The site on this bacterial elongation factor EFG domain-containing protein posed a mixed chemical problem. Methionine, leucine and aromatic side chains lay among glutamates, arginines and accessible backbone groups, so a nanobody had to cover greasy surface without leaving polar atoms buried and unpaired. All structures and binding effects described here were computed, and none was measured.

Target sequence: MGAQLIEPIMHVDVFTPDDHVGDVIGDLNRRRGMIKDQMAGATGVRIKGDVPLSEMFGYIGSLRTMTSGRGQFSMEFSHYMPCPQNVAEQVIADVKEANKK

Starting nanobody: QVQLQESGGGLVQAGGSLRLSCAGSGRTSSVSAMAWFRQAPGKEREFVSSITLDDGTTVYRDSVKGRFTIARDNAANAVYLQMNSLKPEDTAVYYCAAFIRGSPLSYWGQGTQVTVSS

In silico complex, binder last:
């Protein structure tokens, strides 16, 4: 029982019509995602990225808004990843502060 | 900040069922997702299932799809893992975890033992 520095990274696979690709990529980037692949098909574009599980909060609503209800996604567990350095430094500081109390 | 307590583990014969529960307390309003992981002796901890608390999006490890179901109870600040058609390979300590939006911190329970005999 306790806090740990473990961040599950999800493989996220998003389908969108062509005219919303920029918005979808921008949103995934804002969620600390890393775009891995982008594949055009007959009916739209499939975008693959790695996104922390904690940042997938509210994604269905955002995707539907960005794509006017036409976007779809799936996700699966990929791996654990070390947190970004600036986030790790903040977490370490917060834990030290909590321990003093 | 978030305390998690698992329950529902035990000994069961292959083909049987168990339902695991994870009750959350403390500052649960910041939790964006909850998940189950498991660890068998001599093996690395592995992902089993997750649920995103705002919209209920679920994810399952391939080997448990169709047999395990994760569900949430918003009123109780709890998640459950219904495990059906259990196999000896499912034997492990099952851990509940909670993840905080915008943070790499995760909170873990102490685990509950699941043993599936052949």
């Amino acid at each position: 029982m306790g806090a740990q520095l473990i961040e599950p990274i999800m493989h996220v696979d998003v389908f969108t019509p062509d005219d919303h690709v920029g918005d979808v990529i921008g949103d995934l980037n804002r969620r600390r995602g890393m775009i891995k692949d982008q594949m055009a098909g007959a009916t739209g574009v499939r975008i693959k990225g790695d996104v922390p599980l904690s940042e997938m909060f509210g994604y269905i609503g955002s995707l539907r808004t960005m794509t006017s209800g036409r976007g779809q996604f799936s996700m699966e567990f990929s791996h654990y990843m070390p947190c970004p350095q600036n986030v790790a430094e903040q977490v370490i500081a917060d834990v030290k502060e909590a321990n003093k109390k | 900040q978030v305390q998690l307590q698992e329950s529902g583990g035990g000994l069961v014969q292959a083909g049987g069922s168990l339902r695991l529960s994870c009750a959350g307390s403390g500052r649960t309003s910041s939790v964006s997702a909850m998940a189950w992981f498991r660890q068998a002796p001599g093996k690395e901890r592995e992902f089993v299932s997750s649920i995103t608390l705002d919209d209920g999006t679920t994810v399952y490890r391939d080997s448990v799809k169709g047999r395990f179901t994760i569900a949430r109870d918003n009123a109780a600040n709890a998640v459950y893992l219904q495990m059906n058609s259990l196999k000896p390979e499912d034997t492990a300590v099952y851990y509940c975890a909670a993840f905080i939006r915008g943070s790499p911190l995760s909170y873990w329970g102490q685990g509950t033992q699941v043993t599936v005999s052949s």

Residues are numbered sequentially along each chain, not by an antibody scheme. In the starting model, the binder's CDR2 reached target Phe57, Ile60 and Met75, while CDR3 ran along the target's N-terminal segment and met its helix at Leu53 to Glu55. Substitutions always refer to the binder.

## Round 1: S32Q, V59N, P104K

S32Q replaced a CDR1 serine that hydrogen-bonded to the backbone of target Ser54. V59N removed a CDR2 valine lying on target Met10, Met75 and Glu76, and P104K a CDR3 proline against Glu7, Cys83 and Val87. Predicted affinity fell sharply, and no reliable pose emerged. Polar groups may have been costly on these largely nonpolar patches, though no single substitution could be blamed.

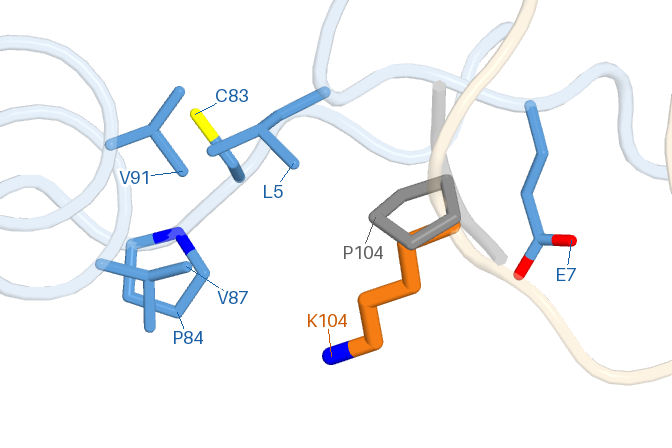
P104K near target Glu7, Cys83 and Val87, with the old side chain gray, the new one orange and target residues blue. In every panel, a dashed line is a polar contact in that particular model; the text goes by what most predictions agree on, which may be fewer bonds.

## Round 2: V59D, G102S, S103H, P104I

V59D and P104I altered the same valine and proline. G102S replaced a glycine whose backbone bonded to target Glu55, and S103H a serine that grazed Glu7, Arg32 and Ser54. Predicted affinity fell below that of the start. The variant could not be placed with confidence, but an aspartate close to target Glu76 was one plausible liability.

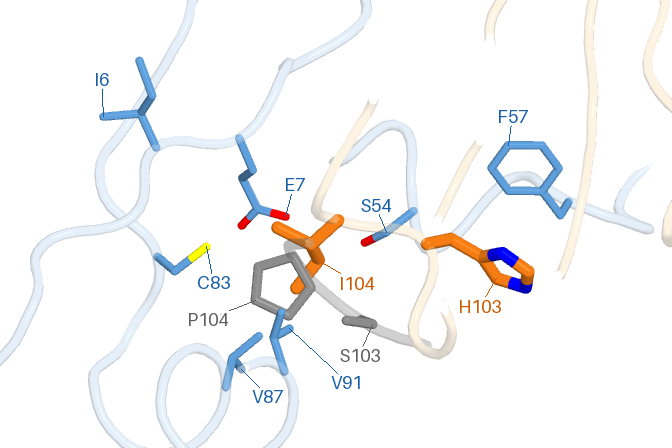
P104I and S103H with target Glu7, Ser54, Cys83 and Val87.

## Round 3: S32A

S32A removed the hydroxyl that bonded to the backbone of target Ser54. Predicted affinity was essentially unchanged, and the start remained the running best. Alanine still rested on target Ser54 and Phe57, although binder Gly102 lost its bond to Glu55. The serine's hydrogen bond apparently added little, perhaps because water could serve equally well.

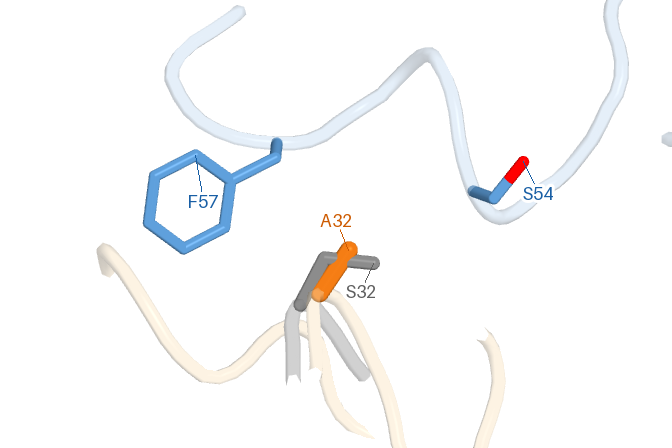
S32A beside target Ser54 and Phe57.

## Round 4: T52I

T52I changed a CDR2 threonine that only brushed target Leu53, Met56, Phe57 and Met75. Predicted affinity rose, and the substitution was carried forward. Isoleucine settled against Leu53, Met56 and Met75, and the backbone of binder Ile100 gained a bond to target Ser54. Exchanging a hydroxyl for hydrocarbon probably suited these hydrophobic surroundings.

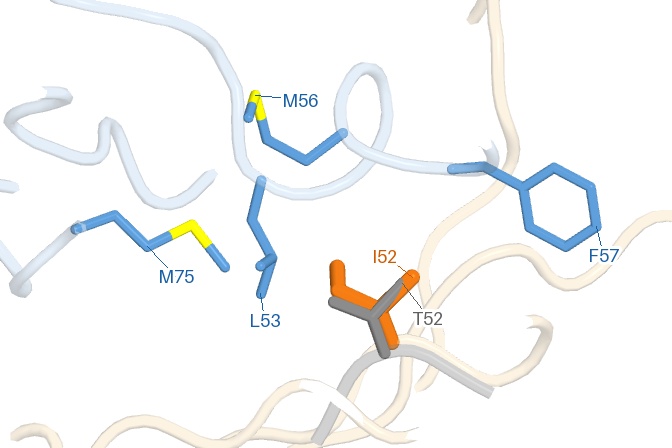
T52I among target Leu53, Met56, Phe57 and Met75.

## Round 5: I52V

I52V trimmed a carbon from the isoleucine touching target Leu53, Met56 and Met75. Predicted affinity held about level, and Ile52 stayed. Valine retained only Met56, and the backbone bond from binder Ile100 disappeared. The previous gain may therefore have owed more to a nonpolar, beta-branched side chain than to those particular contacts.

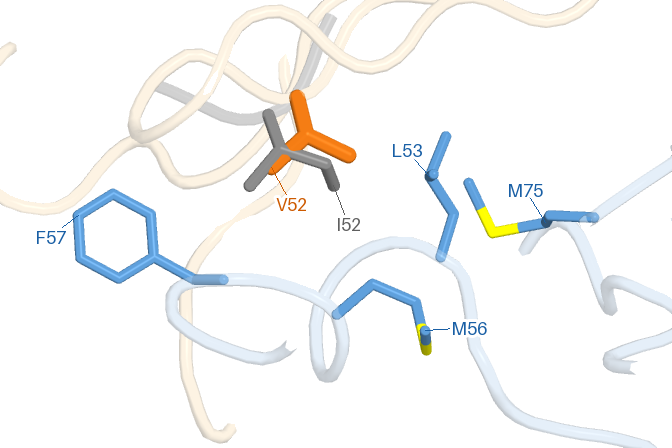
I52V with target Leu53, Met56, Phe57 and Met75.

## Round 6: V59S, S106R

V59S replaced the valine on target Met10, Met75 and Glu76. S106R replaced a CDR3 serine that paired backbones with target Gln4 and also bonded to the main chain of Gln4 and Ile6. A large fall in predicted affinity followed, with no dependable pose. Lost methionine cover or crowding of the backbone pairing could each have been responsible.

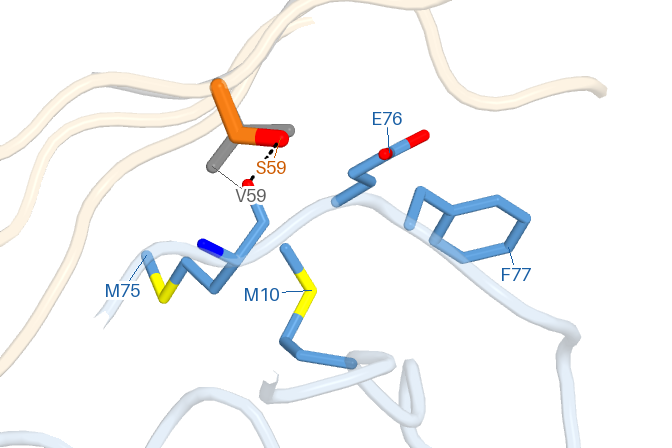
V59S facing target Met10, Met75, Glu76 and Phe77.

## Round 7: D54N, S103T, Y107F

D54N neutralized a CDR2 aspartate that touched target Phe57 and bonded to the Gly58 backbone. S103T changed a serine at the fringe of the interface, and Y107F a tyrosine on target Ala3. Together they raised predicted affinity and entered the running best.

Their own contacts changed little. Binder Pro104 gained a backbone bond with target Ile6, while packing against target Ser54 and Val91 thinned. The contacts did not clearly explain the gain, though asparagine may have been cheaper to bury than a charged aspartate.

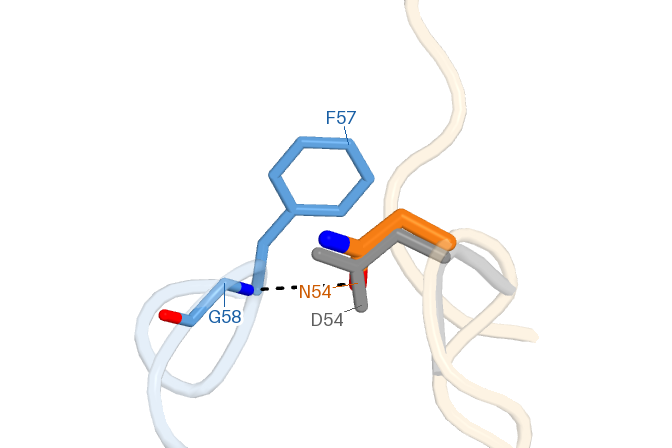
D54N beside target Phe57 and Gly58.

## Round 8: T57L, V59W

In CDR2, T57L replaced a threonine that scarcely reached target Ile60, Phe73 and Met75, and V59W enlarged the valine on Met10, Met75 and Glu76. Predicted affinity rose, and both were kept.

Leucine packed against the residues that threonine had only approached. Tryptophan preserved the valine's partners, reached target Phe77 and hydrogen-bonded to Glu76. Nearby contacts shifted, with binder Phe47 taking over target Pro8 from binder Phe37. Fuller coverage of the target's hydrophobic strands was the likely benefit, although the two contributions were not separated.

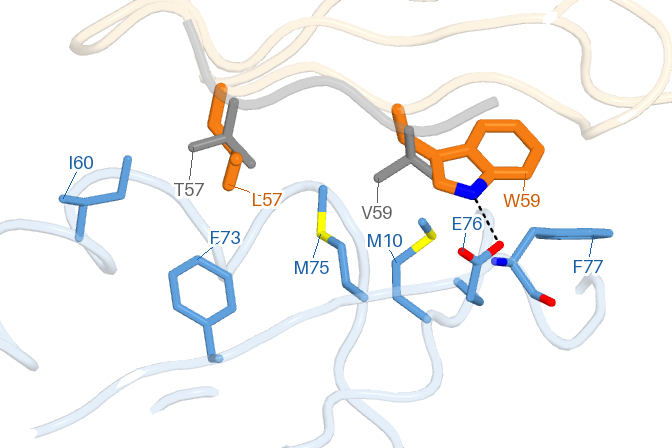
V59W and T57L with target Met10, Ile60, Phe73, Met75 and Phe77.

## Round 9: F99Y, P104L

F99Y added a hydroxyl to the CDR3 ring lying on target Glu7, Pro8 and Leu53. P104L replaced the proline that touched target Glu7 and Cys83 and shared a backbone bond with Ile6. The pair lowered predicted affinity. Tyrosine kept the ring's contacts, but leucine lost the bond and only skimmed the target. A loosened CDR3 was a plausible cause, as was burial of the new hydroxyl.

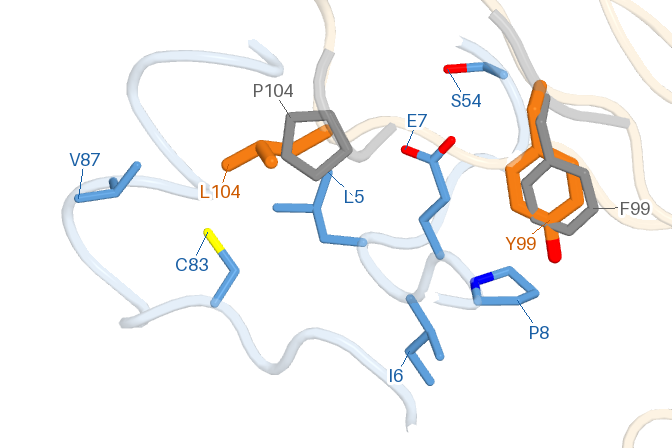
F99Y and P104L near target Ile6, Glu7, Pro8 and Cys83.

## Round 10: S32A, I100R, P104Q, L105Y

S32A and I100R changed residues hydrogen-bonded to target Ser54. P104Q replaced the proline on target Glu7 and Cys83, and L105Y a leucine on Leu5 and Val95. Predicted affinity rose, making this combination the running best.

Binder Tyr105 lay against target Gln4, Leu5 and Asp94 and hydrogen-bonded to the aspartate. Gln104 kept the backbone bond to target Ile6 while touching Glu7 and Pro82, and framework Arg45 gained a bond to target Gln4. Ala32 rested on target Ser54 and Phe57, and Arg100 preserved its backbone bond. Since S32A alone had been neutral, the CDR3 substitutions probably supplied the gain.

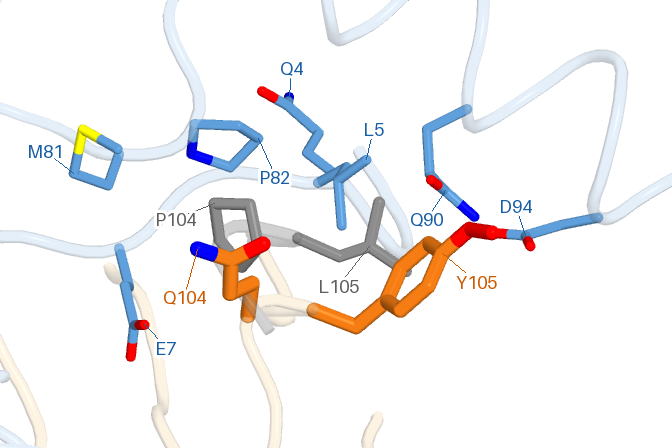
P104Q and L105Y with target Gln4, Leu5, Glu7, Pro82 and Asp94.

## Round 11: F99L, R100Y, R101Y, S106L

F99L removed the ring on target Pro8 and Leu53, and R100Y changed the residue bonded to Ser54. R101Y replaced an arginine that lay on target Phe57 and formed a salt bridge with Glu55, while S106L replaced the serine bonded to Gln4 and Ile6. Predicted affinity fell steeply. No trustworthy pose remained, possibly because several CDR3 attachments were disturbed at once.

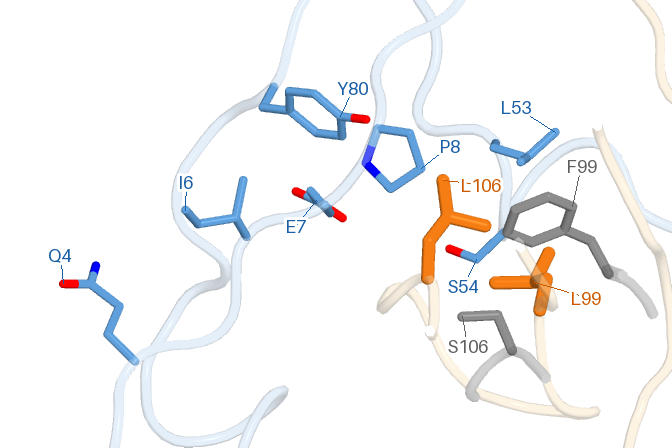
F99L and S106L near target Gln4, Ile6, Pro8 and Leu53.

## Round 12: A32L, S50A, R101I

A32L enlarged the alanine on target Ser54 and Phe57, S50A changed a CDR2 serine touching Leu53, and R101I replaced the arginine paired with Glu55. The result was much lower predicted affinity and an uncertain binding mode. Crowding at binder position 32 and removal of the salt bridge were both reasonable suspects.

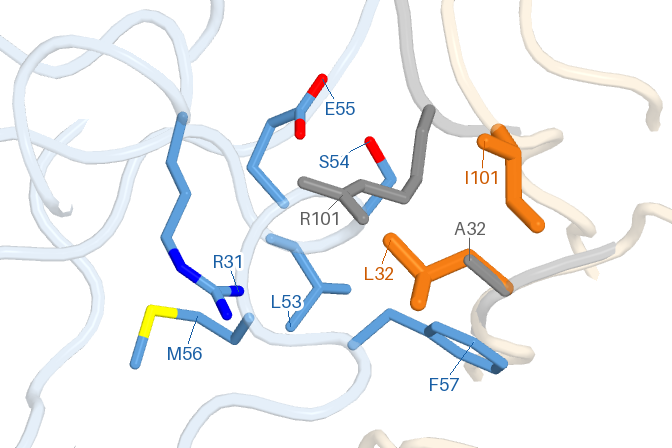
R101I and A32L laid onto the earlier design's pose, near target Arg31, Ser54, Glu55 and Phe57.

## Round 13: A32T, L57Y, W59Y, Q104I

A32T changed the alanine beside target Ser54. L57Y and W59Y replaced the pair covering target Met10, Ile60, Phe73, Met75 and Phe77, and Q104I the glutamine touching Ile6, Glu7 and Pro82. Predicted affinity fell far below the running best.

Tyr57 lost target Ile60, Tyr59 lost Met75, and Ile104 kept only Glu7. Binder Tyr105 also lost its bond to target Asp94. New hydrogen bonds, including ones to the backbones of target Ser54 and Phe77, apparently could not repay these losses.

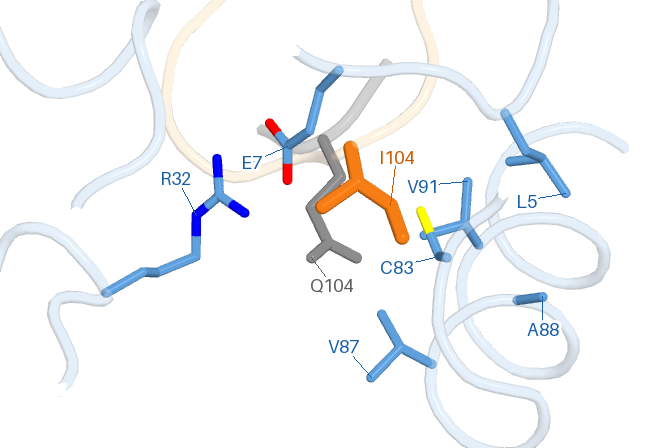
Q104I with target Leu5, Glu7, Cys83 and Val87.

## Round 14: R101Y

R101Y alone replaced the arginine that lay on target Phe57 and paired with Glu55, close to the like charge of target Arg31. Predicted affinity dropped sharply. Tyrosine retained Phe57 but lost Glu55. Farther away, binder Tyr105 lost its bond to target Asp94, and binder Gln110 left target Met1. The salt bridge thus seemed to outweigh any repulsion from Arg31, and may have helped position the loop.

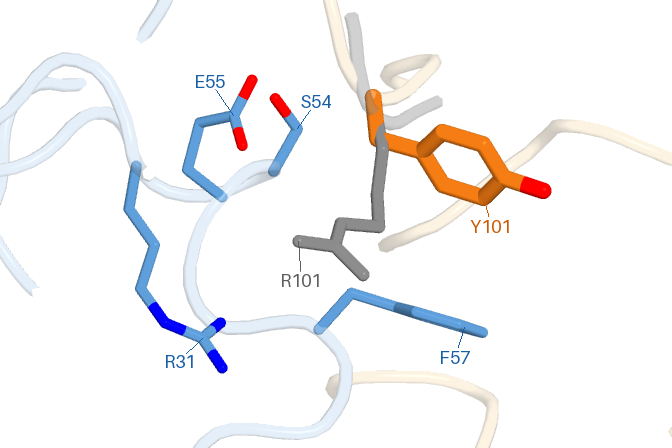
R101Y among target Arg31, Ser54, Glu55 and Phe57.

## Round 15: A32L, N54F

A32L and N54F enlarged two residues touching target Phe57, the asparagine also being bonded to the Gly58 backbone. Predicted affinity fell heavily, and the complex could not be modelled reliably. A phenylalanine side chain cannot make that hydrogen bond, and the added bulk at either position may have crowded Phe57.

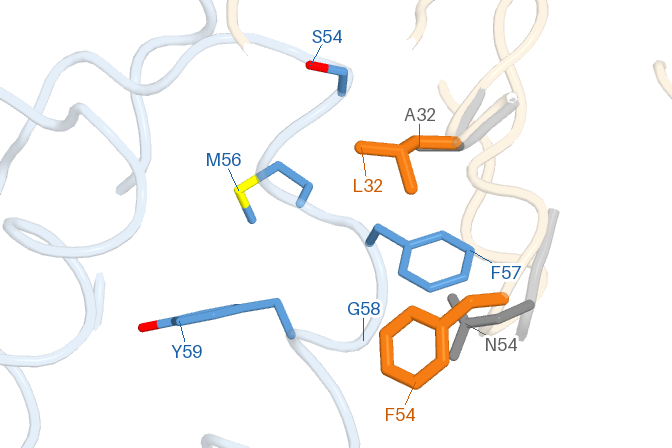
N54F and A32L laid onto the earlier design's pose, beside target Ser54, Phe57 and Gly58.

## Round 16: I52L

I52L moved the branch point of the side chain that now touched target Leu53, Met56 and Phe57. The fall in predicted affinity was large. Leucine kept only Met56, while binder Asp55 left target Ile60 and binder Gln110 left Met1. Valine had also touched only Met56 without penalty, so the missing beta branch and its effect on CDR2 shape offered the likelier explanation.

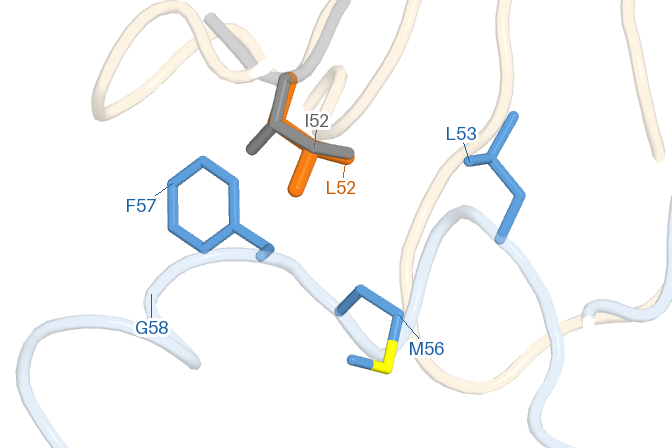
I52L with target Leu53, Met56, Phe57 and Gly58.

## Round 17: R100K

R100K exchanged one positive side chain for another at a residue whose backbone bonded to target Ser54. Predicted affinity hardly moved, and Arg100 was retained. Lysine made the same bond, as isoleucine had earlier, suggesting that this position worked mainly through its main chain.

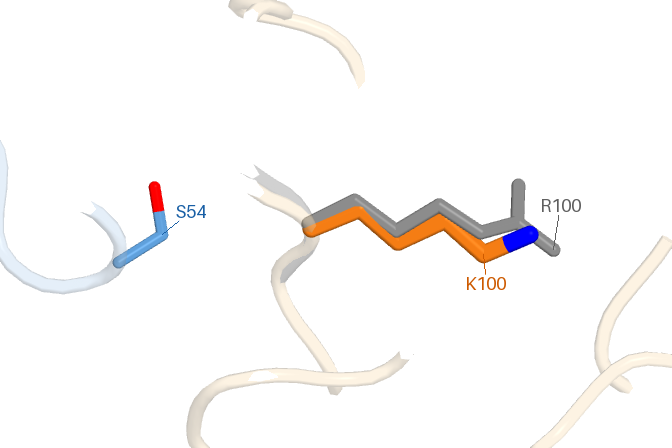
R100K beside target Ser54.

## Round 18: I52T, T103I, Y105W

I52T returned threonine to the position on target Leu53, Met56 and Phe57. T103I changed a residue in faint contact with target Glu7 and Arg32, and Y105W replaced the tyrosine on Gln4, Leu5 and Asp94. Predicted affinity fell by a wide margin.

Thr52 lost target Leu53, Ile103 reached Val91, and Trp105 shifted to Val91 and Val95 without the Asp94 bond. Binder Arg45 also lost its bond to target Gln4. The new hydrophobic contacts seemingly could not offset the lost bonds and a more polar position 52.

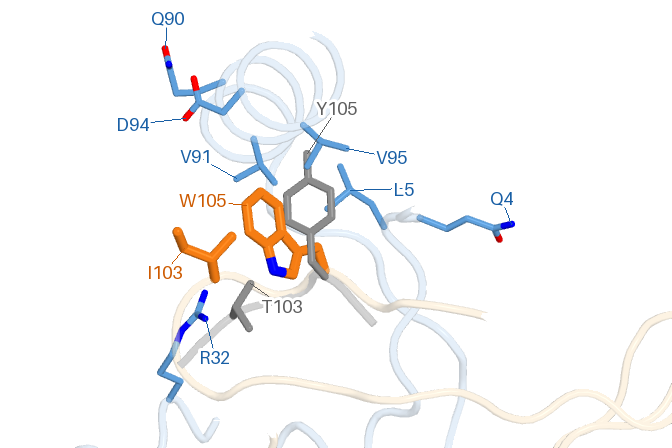
Y105W and T103I near target Leu5, Val91, Asp94 and Val95.

## Round 19: S50F, N54M, T103L, S106D

S50F enlarged the serine on target Leu53, and T103L the threonine loosely beside Glu7 and Arg32. N54M and S106D replaced side chains bonded to the target backbone, the first at Gly58 and the second at Gln4 and Ile6. Predicted affinity fell sharply, leaving no credible pose. Crowding near Leu53 or disruption of those bonds could have accounted for it.

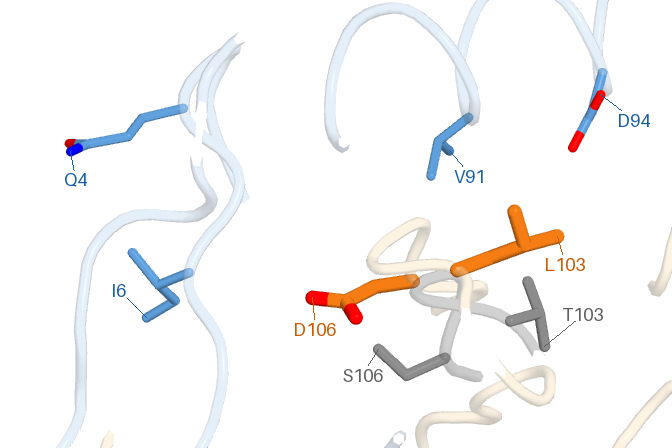
S106D and T103L with target Gln4, Ile6, Val91 and Asp94.

## The best design

The design from round 10 was the best overall, with a confidently modelled interface and predicted affinity far above the start. It carried S32A, T52I, D54N, T57L, V59W, I100R, S103T, P104Q, L105Y and Y107F.

Final sequence: QVQLQESGGGLVQAGGSLRLSCAGSGRTSSVAAMAWFRQAPGKEREFVSSIILNDGLTWYRDSVKGRFTIARDNAANAVYLQMNSLKPEDTAVYYCAAFRRGTQYSFWGQGTQVTVSS

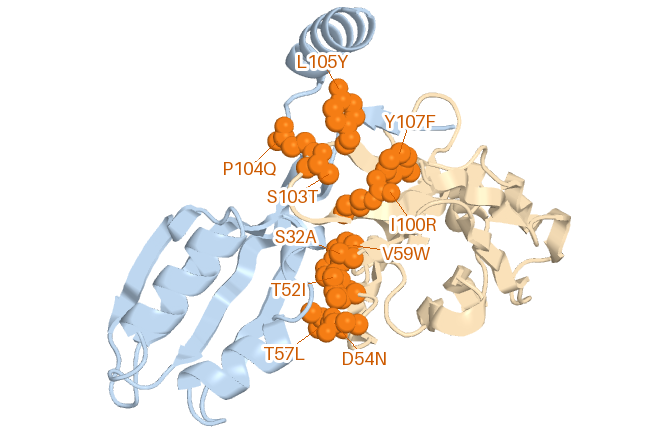
The whole final complex, with the target pale blue, the binder pale orange and side chains that differ from the start as orange spheres.

## What the target wanted

The predictions favored hydrophobic cover from CDR2. Binder position 52 did best with a nonpolar, beta-branched residue, isoleucine or valine, against target Met56. Binder Leu57 and Trp59 together covered the patch around target Met75, alongside framework Phe47, while Asn54 supplied a neutral partner for the backbone of target Gly58.

In CDR3, the clearest preference was for Arg101 opposite target Glu55. The favored design also placed Phe99 on target Pro8 and Leu53, bonded Tyr105 to target Asp94, and paired Gln104, Ser106 and framework Trp108 with the target's N-terminal backbone. Binder position 100 accepted arginine or lysine, and position 32 serine or alanine.

The predictions argued most directly against leucine at binder position 52 and tyrosine at 101. Bulk at 32, small polar residues at 59, hydrophobic residues at 54, leucine or isoleucine at 104, and replacements for Ser106 also accompanied lower predicted affinity, but only in combinations, so those cautions remained provisional.